# Reading a nanobody interface with a DUF4286 protein

The target is a DUF4286 domain-containing protein from Sphingobacteriaceae.

Target sequence: MLLFNVTVIVEEASAADWLSWMKEVHIPQLMETESFVSHRLLKIVDSPNEGVSYCVQFIAESEEKHQSFLALHEKQFIADIYAKYPNKLVVFSTLMEFVA

Starting nanobody, numbered sequentially along the chain: QVQLVETGGGLVQPGGSLRLSCTASGFTFSNAEMRWVRQAPGKGLEWLSGISARYGFTTYADSVKGRFTISRDNAKNTLYLQMNSLQPDDTAVYFCAAYVLYVDSSSGEITIYAYWGQGTQVTVSS

Every structure and outcome here is a computed prediction, and nothing comes from a binding experiment.

## CDR1 and CDR3 against the target's strands

The binder's Glu33, in CDR1, hydrogen-bonds to target Tyr82 and lies against target Val90 and Phe92. What does Glu33Tyr do?

Result: The design is predicted to bind better, and it becomes the working design. Tyr33 gives up the hydrogen bond and rests against target Tyr82 and Val90, while binder Arg35 loses its hydrogen bond to the backbone of target Leu89. An aromatic ring probably suits this largely nonpolar patch better than a carboxylate, which is costly to take out of water.

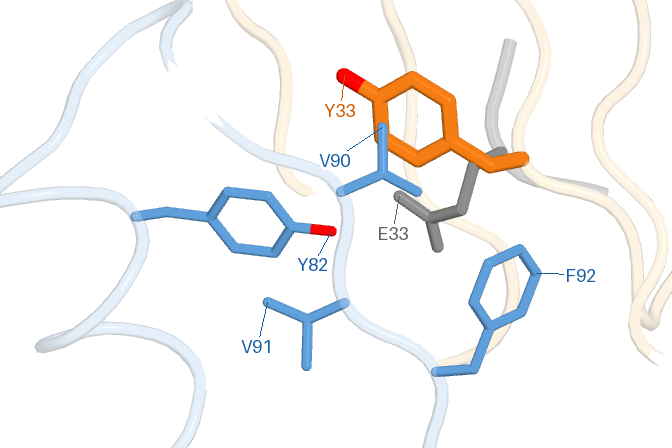
Glu33Tyr, with the old side chain in gray, the new one in orange, and target Tyr82, Val90 and Phe92 in blue. In every panel, a dashed line is a polar contact in that particular model; the description keeps to bonds found in a majority of the models.

In CDR3, binder Tyr99 touches target Ile9. What happens when Tyr99Phe removes its hydroxyl?

Result: Predicted binding is about the same, and the edit is set aside. Phe99 reaches target Val90 and Phe92 as well as Ile9, but a backbone hydrogen bond between binder Tyr60 and target Asn87 disappears. In this design, the gain and the loss may offset each other.

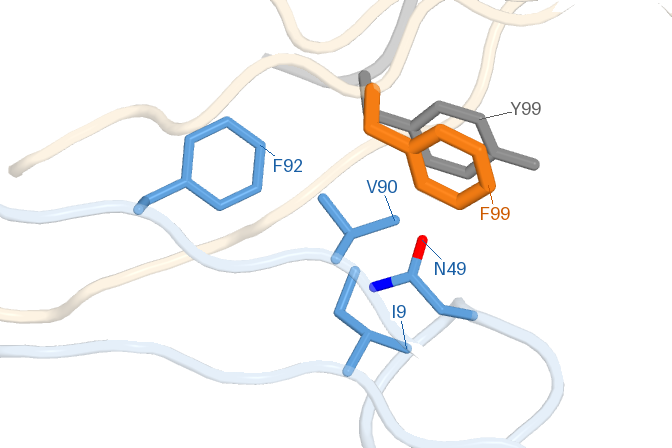
Tyr99Phe beside target Ile9, Asn49, Val90 and Phe92.

## CDR2 along the target's helix

The binder's small Ser52 sits against target Tyr82. How does Ser52Ile, with its branched nonpolar side chain, fare?

Result: The edit is predicted to impair binding, so Ser52 stays. Ile52 still meets Tyr82, but its neighbours rearrange. Binder Arg54 and Tyr55 gain hydrogen bonds to target Ser93, Tyr55 trades target Lys75 for Ile78, and binder Tyr60 loses its backbone bond to target Asn87. The added bulk may push the loop into a less favorable position.

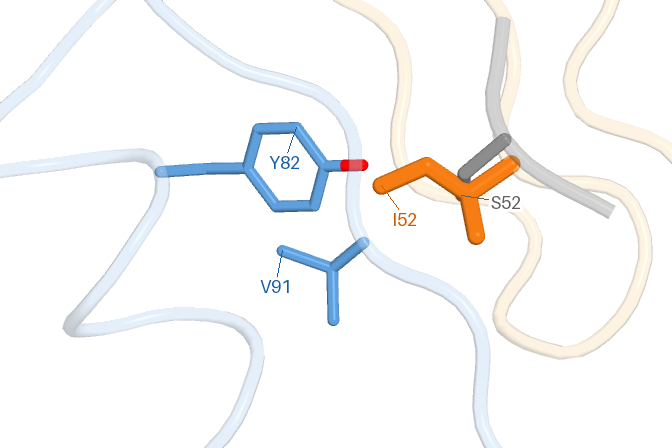
Ser52Ile next to target Tyr82 and Val91.

Binder Phe57 lies across target Lys75, Ile78, Ala79 and Tyr82 on the helix. What follows from Phe57Arg?

Result: By the model, this design is less likely to bind, and it is dropped. Arg57 keeps Ala79 and Tyr82 but lets go of Lys75 and Ile78. A positive side chain is plausibly a poor cover for a nonpolar surface with a lysine at its edge.

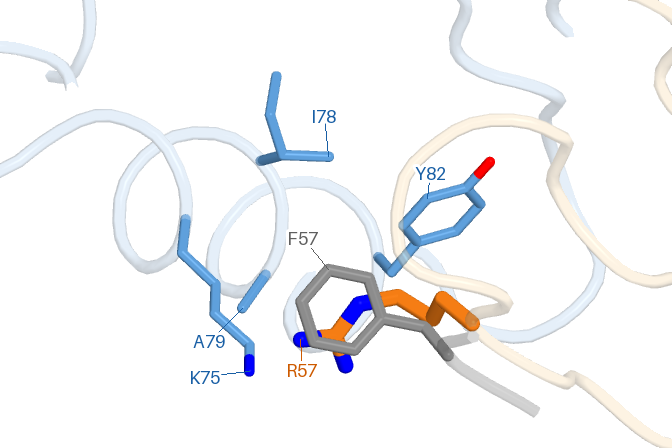
Phe57Arg with target Lys75, Ile78, Ala79 and Tyr82.

And what of Phe57Met, which puts a flexible, uncharged chain in the same place?

Result: Binding is predicted to be essentially unchanged, and the working design keeps Phe57. Met57 covers the same helix residues, although binder Tyr60 loses its backbone bond to target Asn87. This suggests that nonpolar coverage matters more here than aromaticity.

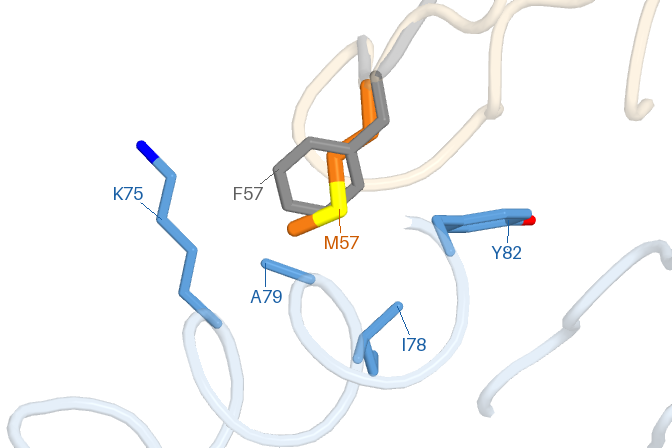
Phe57Met with target Lys75, Ile78, Ala79 and Tyr82.

## CDR3 around target Thr7

Binder Ile112 nestles among target Thr7, Ile9, Asn49 and Phe92, with a backbone hydrogen bond to Asn49. What is the effect of the polar edit Ile112Gln?

Result: The design is predicted to bind worse and is not carried forward. Gln112 retains only the contact with Ile9, and the backbone bond is gone. The site seems to prefer a compact hydrocarbon to an amide that needs polar partners.

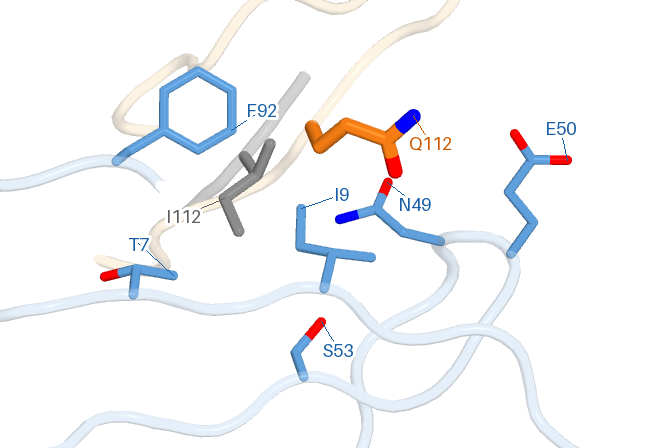
Ile112Gln among target Thr7, Ile9, Asn49 and Phe92.

Nearby, binder Ile110 only grazes target Asn5, Thr7, Ile44, Cys55 and Gln57. What is the effect of the polar edit Ile110Thr?

Result: The model finds binding about as likely as before, so Ile110 remains. Thr110 forms a hydrogen bond to target Thr7. That bond may do little more than replace the ones both hydroxyls could make with water.

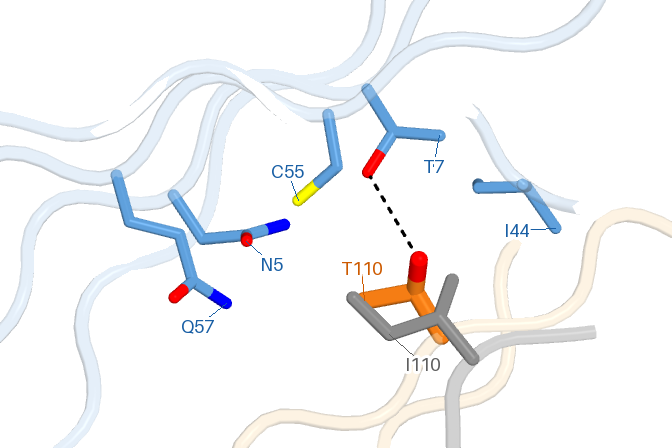
Ile110Thr near target Asn5, Thr7, Ile44, Cys55 and Gln57.

## CDR2 around target Glu74 and Tyr82

Binder Tyr55 hydrogen-bonds to target Glu74 and leans on both Glu74 and Lys75. How does Tyr55Lys, offering a positive charge, compare?

Result: The design is far less likely to bind, by the model, and is discarded. It cannot be placed on the target with confidence, so there are no new contacts to interpret. A possible attraction to Glu74 apparently does not replace what the ring and hydroxyl provide.

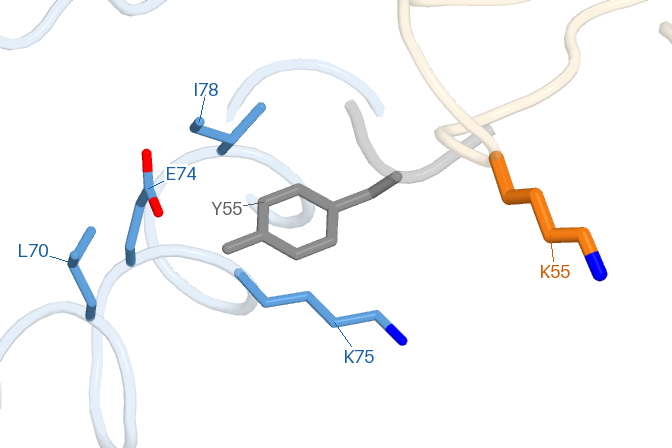
Tyr55Lys laid onto the earlier design's pose, with target Leu70, Glu74, Lys75 and Ile78.

What about the opposite charge, Tyr55Asp?

Result: This edit is predicted to impair binding, and Tyr55 stays. The tyrosine's hydrogen bond and surface contacts vanish, and Asp55 sits close to target Glu74. Repulsion between the carboxylates probably adds to the cost of losing the ring.

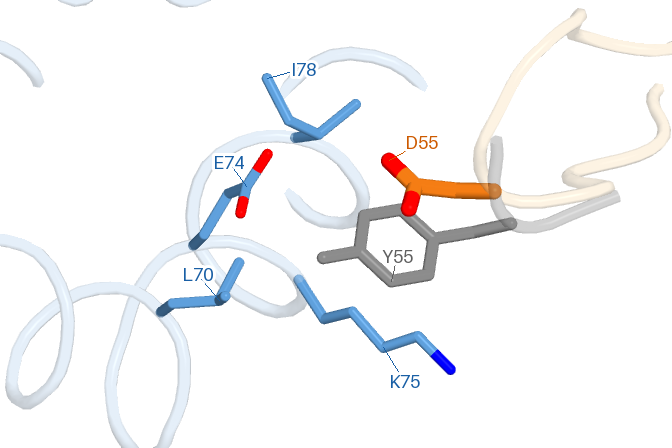
Tyr55Asp near target Leu70, Glu74, Lys75 and Ile78.

Next door, binder Arg54 forms a salt bridge with target Glu74. What does Arg54Phe change?

Result: Predicted binding holds about level, and the edit is not adopted. The salt bridge is lost, and Phe54 merely brushes target Ser93. The bridge seems to contribute little overall, as is common for charge pairs that water can reach.

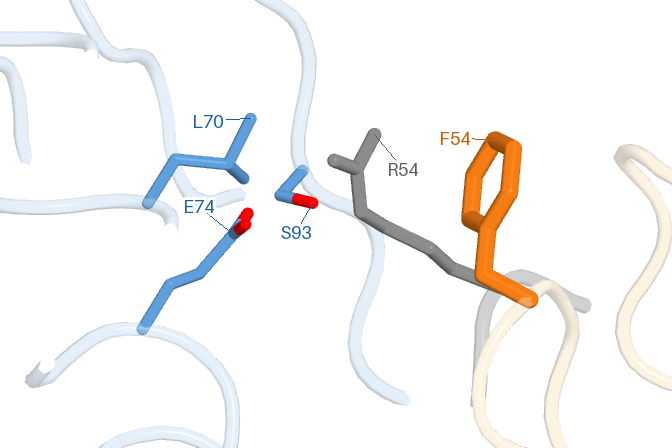
Arg54Phe with target Leu70, Glu74 and Ser93.

Suppose binder Ser52, beside target Tyr82, receives a ring of its own. How does Ser52Tyr turn out?

Result: The design is predicted to bind worse, so serine is retained. Tyr52 touches target Ile78 as well as Tyr82, so the contacts alone do not explain the decline. Since isoleucine also lowers predicted binding, the position may need a small side chain.

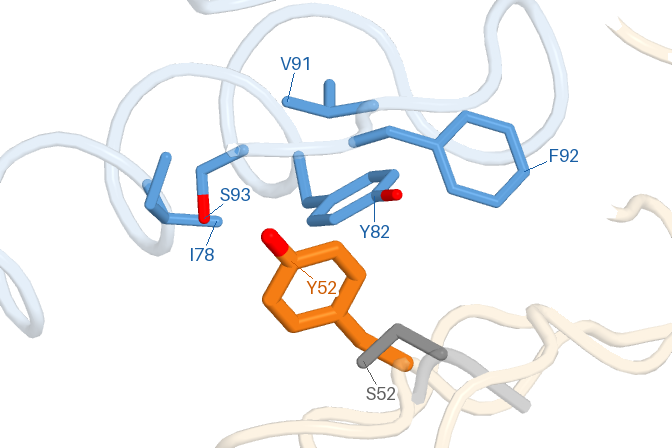
Ser52Tyr among target Ile78, Tyr82, Val91, Phe92 and Ser93.

## CDR3 beside target Asn49

Binder Ala114 makes only glancing contact with Asn49, in a target loop. What comes of the larger side chain in Ala114His?

Result: No real change in binding is predicted, and the working design stays as it is. His114 skims Asn49 much as alanine does, so the extra atoms appear to find no useful partner.

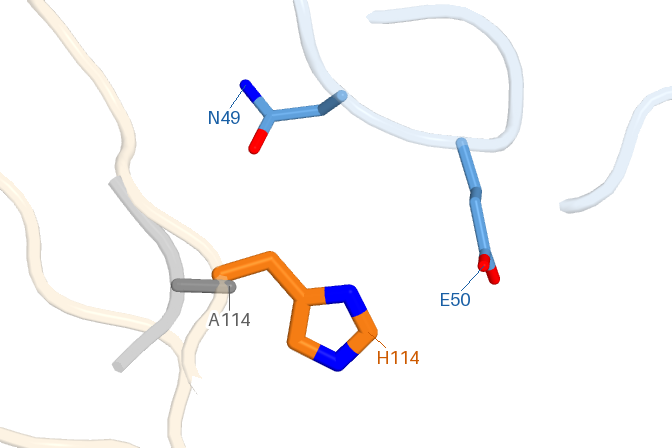
Ala114His beside target Asn49 and Glu50.

What comes of adding a hydroxyl there, with Ala114Ser?

Result: The edit is predicted to improve binding, and the working design becomes Glu33Tyr/Ala114Ser. Ser114 has no persistent contact with the target, while over in CDR2, binder Tyr55 picks up target Ile78. The local contacts do not explain the benefit, which may come indirectly through the shape or seating of the loops.

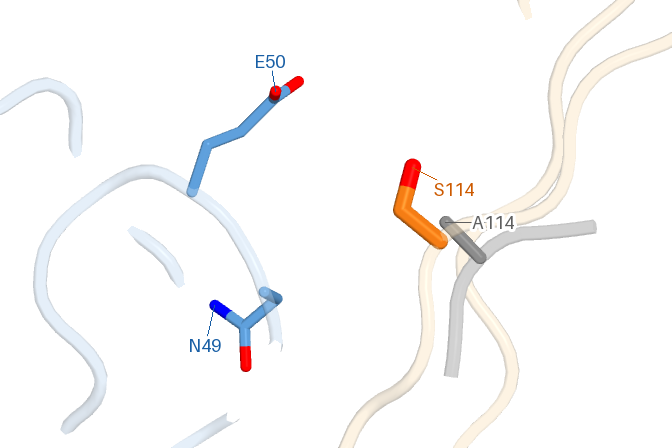
Ala114Ser beside target Asn49 and Glu50.

## The helix at target Glu74

Binder Tyr55 now rests against target Glu74, Lys75 and Ile78, still hydrogen-bonding to Glu74. How does Tyr55Gln, neutral and able to form hydrogen bonds, perform?

Result: The design is predicted to bind far worse and is left behind. The model gives no reliable arrangement of the complex. With positive, negative and neutral replacements all unfavorable, charge alone is an unlikely explanation, and the position seems to depend on tyrosine's ring, perhaps together with its hydroxyl.

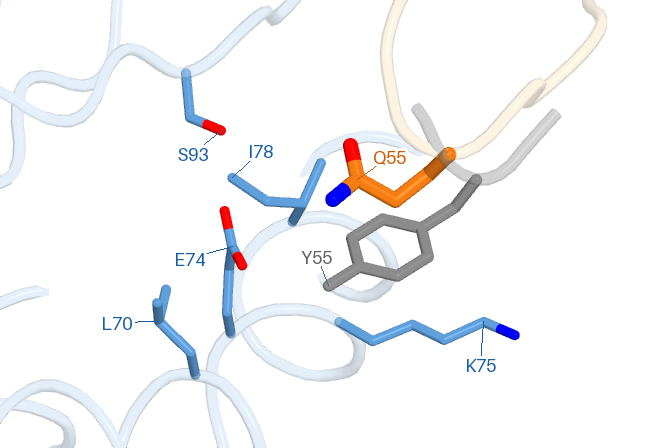
Tyr55Gln with target Leu70, Glu74, Lys75, Ile78 and Ser93.

## CDR3 across the strands and loops

In the working design, binder Ile110 lies against target Ile44. What happens with the much larger Ile110Trp?

Result: By the model, binding becomes less likely, and Ile110 is kept. Trp110 gives up Ile44 for faint contacts with target Asn5, Thr7 and Thr94. Binder Ile112 gains a backbone hydrogen bond to target Asn49, but binder Tyr55 loses target Ile78 and binder Tyr113 loses target Pro48. Given that threonine is tolerated, the indole may be too big to settle here.

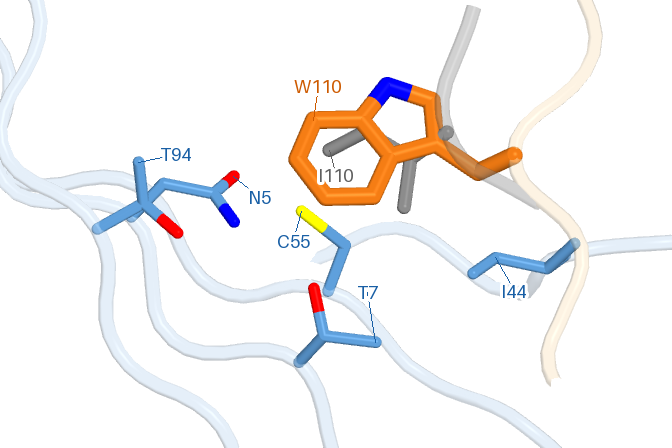
Ile110Trp near target Asn5, Thr7, Ile44, Cys55 and Thr94.

Binder Tyr99 currently contacts target Ile9, Val90 and Phe92. What does Tyr99Phe do with Ser114 in place?

Result: The design is predicted to bind better, making Glu33Tyr/Tyr99Phe/Ala114Ser the working design. Phe99 keeps Val90 and Phe92 and exchanges Ile9 for target Glu50. In the binder's framework, Trp47 and Leu48 gain backbone hydrogen bonds with target Asn87, and Trp47 makes a further hydrogen bond to it, while Tyr55 slips off target Ile78.

The new framework bonds may account for the gain. The same edit is neutral when position 114 holds alanine, which shows that an edit's predicted value can depend on the rest of the sequence.

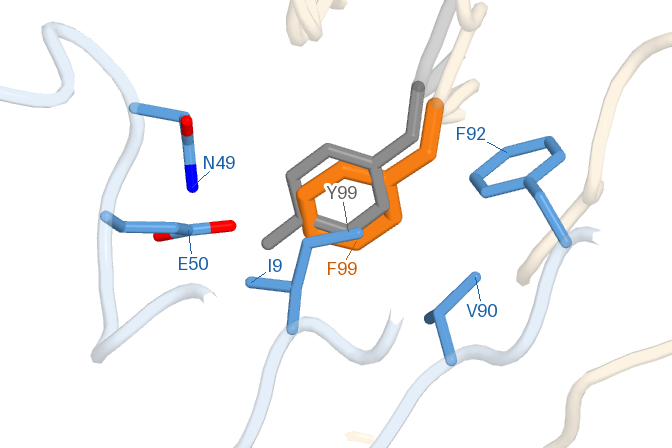
Tyr99Phe among target Ile9, Asn49, Glu50, Val90 and Phe92.

## The helix face from Glu74 to Tyr82

Binder Phe57 still spans target Lys75, Ile78, Ala79 and Tyr82. What does Phe57Glu do by bringing a negative charge near that lysine?

Result: It is predicted to impair binding severely and is not kept. Glu57 touches only Tyr82 and forms no salt bridge with Lys75. Binder Trp47 and Leu48 lose their bonds to target Asn87, although binder Tyr60 gains a backbone bond there and Phe99 adds target Ile9 and Asn49. Uncovering the nonpolar helix face is the likely cost.

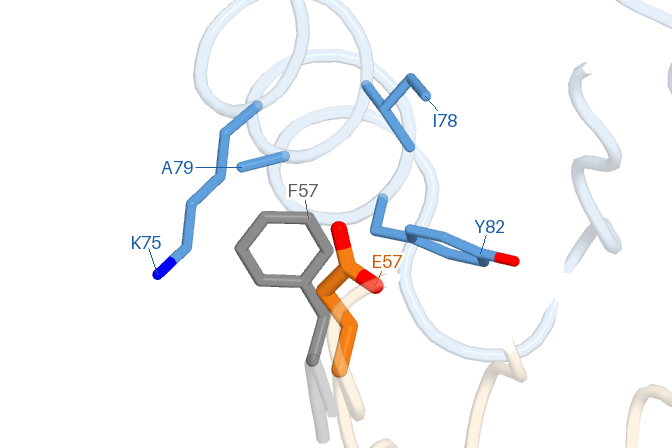
Phe57Glu with target Lys75, Ile78, Ala79 and Tyr82.

How does Phe57Arg fare now that the binder carries Phe99 and Ser114?

Result: The design is predicted to bind much worse, so Phe57 stays. Arg57 again holds only target Ala79 and Tyr82. Binder Tyr33 loses target Tyr82, and Trp47 loses its hydrogen bonds to target Asn87. A new backbone bond from binder Tyr60 to Asn87 and a contact from Phe99 to target Ile9 evidently do not compensate. Neither charge seems to suit position 57.

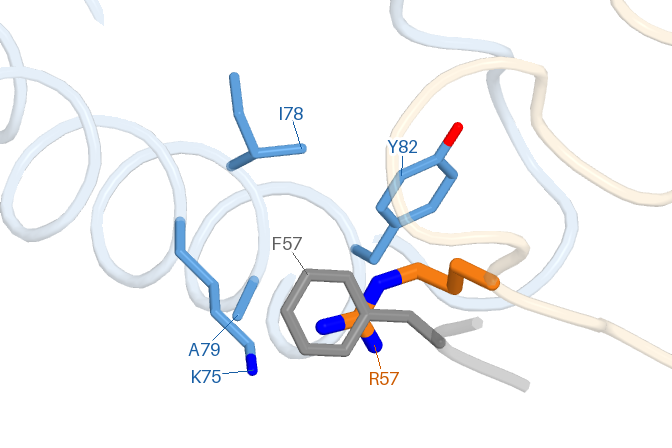
Phe57Arg facing target Lys75, Ile78, Ala79 and Tyr82.

And how does Tyr55Asp, opposite target Glu74, fare in this working design?

Result: By the model, the design is far less likely to bind, and the edit is rejected. Asp55 loses the tyrosine's hold on target Glu74 and Lys75 and again puts a negative charge beside Glu74. Binder Phe99 gains target Ile9, but Ser52, Arg54 and Phe57 lose their close contacts with target Tyr82, Glu74 and Lys75, respectively. The mismatch appears to loosen much of CDR2.

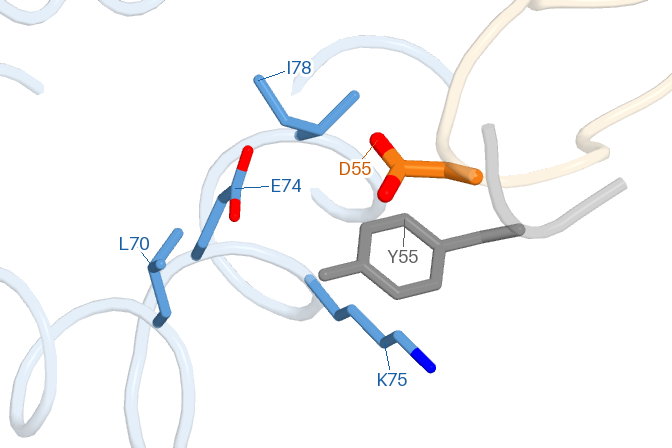
Tyr55Asp facing target Leu70, Glu74, Lys75 and Ile78.

## The whole interface

The best design is Glu33Tyr/Tyr99Phe/Ala114Ser. It is predicted to bind far better than the starting nanobody, and its interface is modelled with confidence.

Final sequence: QVQLVETGGGLVQPGGSLRLSCTASGFTFSNAYMRWVRQAPGKGLEWLSGISARYGFTTYADSVKGRFTISRDNAKNTLYLQMNSLQPDDTAVYFCAAFVLYVDSSSGEITIYSYWGQGTQVTVSS

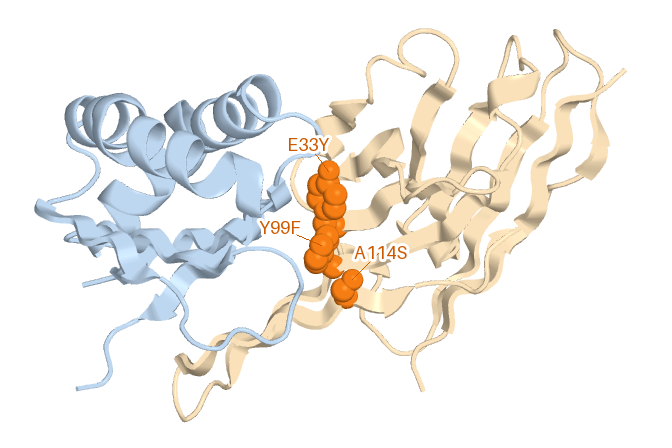
The final complex, with the target in pale blue, the binder in pale orange, and the side chains of Glu33Tyr/Tyr99Phe/Ala114Ser as orange spheres.

What, then, does this target want from a binder? On its helix, the predictions favor tyrosine at binder position 55, against target Glu74 and Lys75, and a sizeable nonpolar side chain at 57, either phenylalanine or methionine. Position 52 does best as a small serine beside target Tyr82.

Across the strands, the predictions favor uncharged, largely nonpolar cover. Binder Tyr33 and Phe99 lie over target Val90 and Phe92, while binder Ile112 and the untested Leu101 sit around target Thr7. Polar links complete the modelled interface: binder Trp47, Leu48 and Thr59 hydrogen-bond to target Asn87, and binder Arg35 and Arg54 pair with target Glu50 and Glu74. Position 54 also tolerates phenylalanine and 110 tolerates threonine, while serine is favored at 114 without a steady contact of its own.

The predictions argue against replacing Tyr55 with a charged or amide side chain, placing either charge at 57, adding bulk at 52 or 110, and exchanging Ile112 for a polar residue such as glutamine.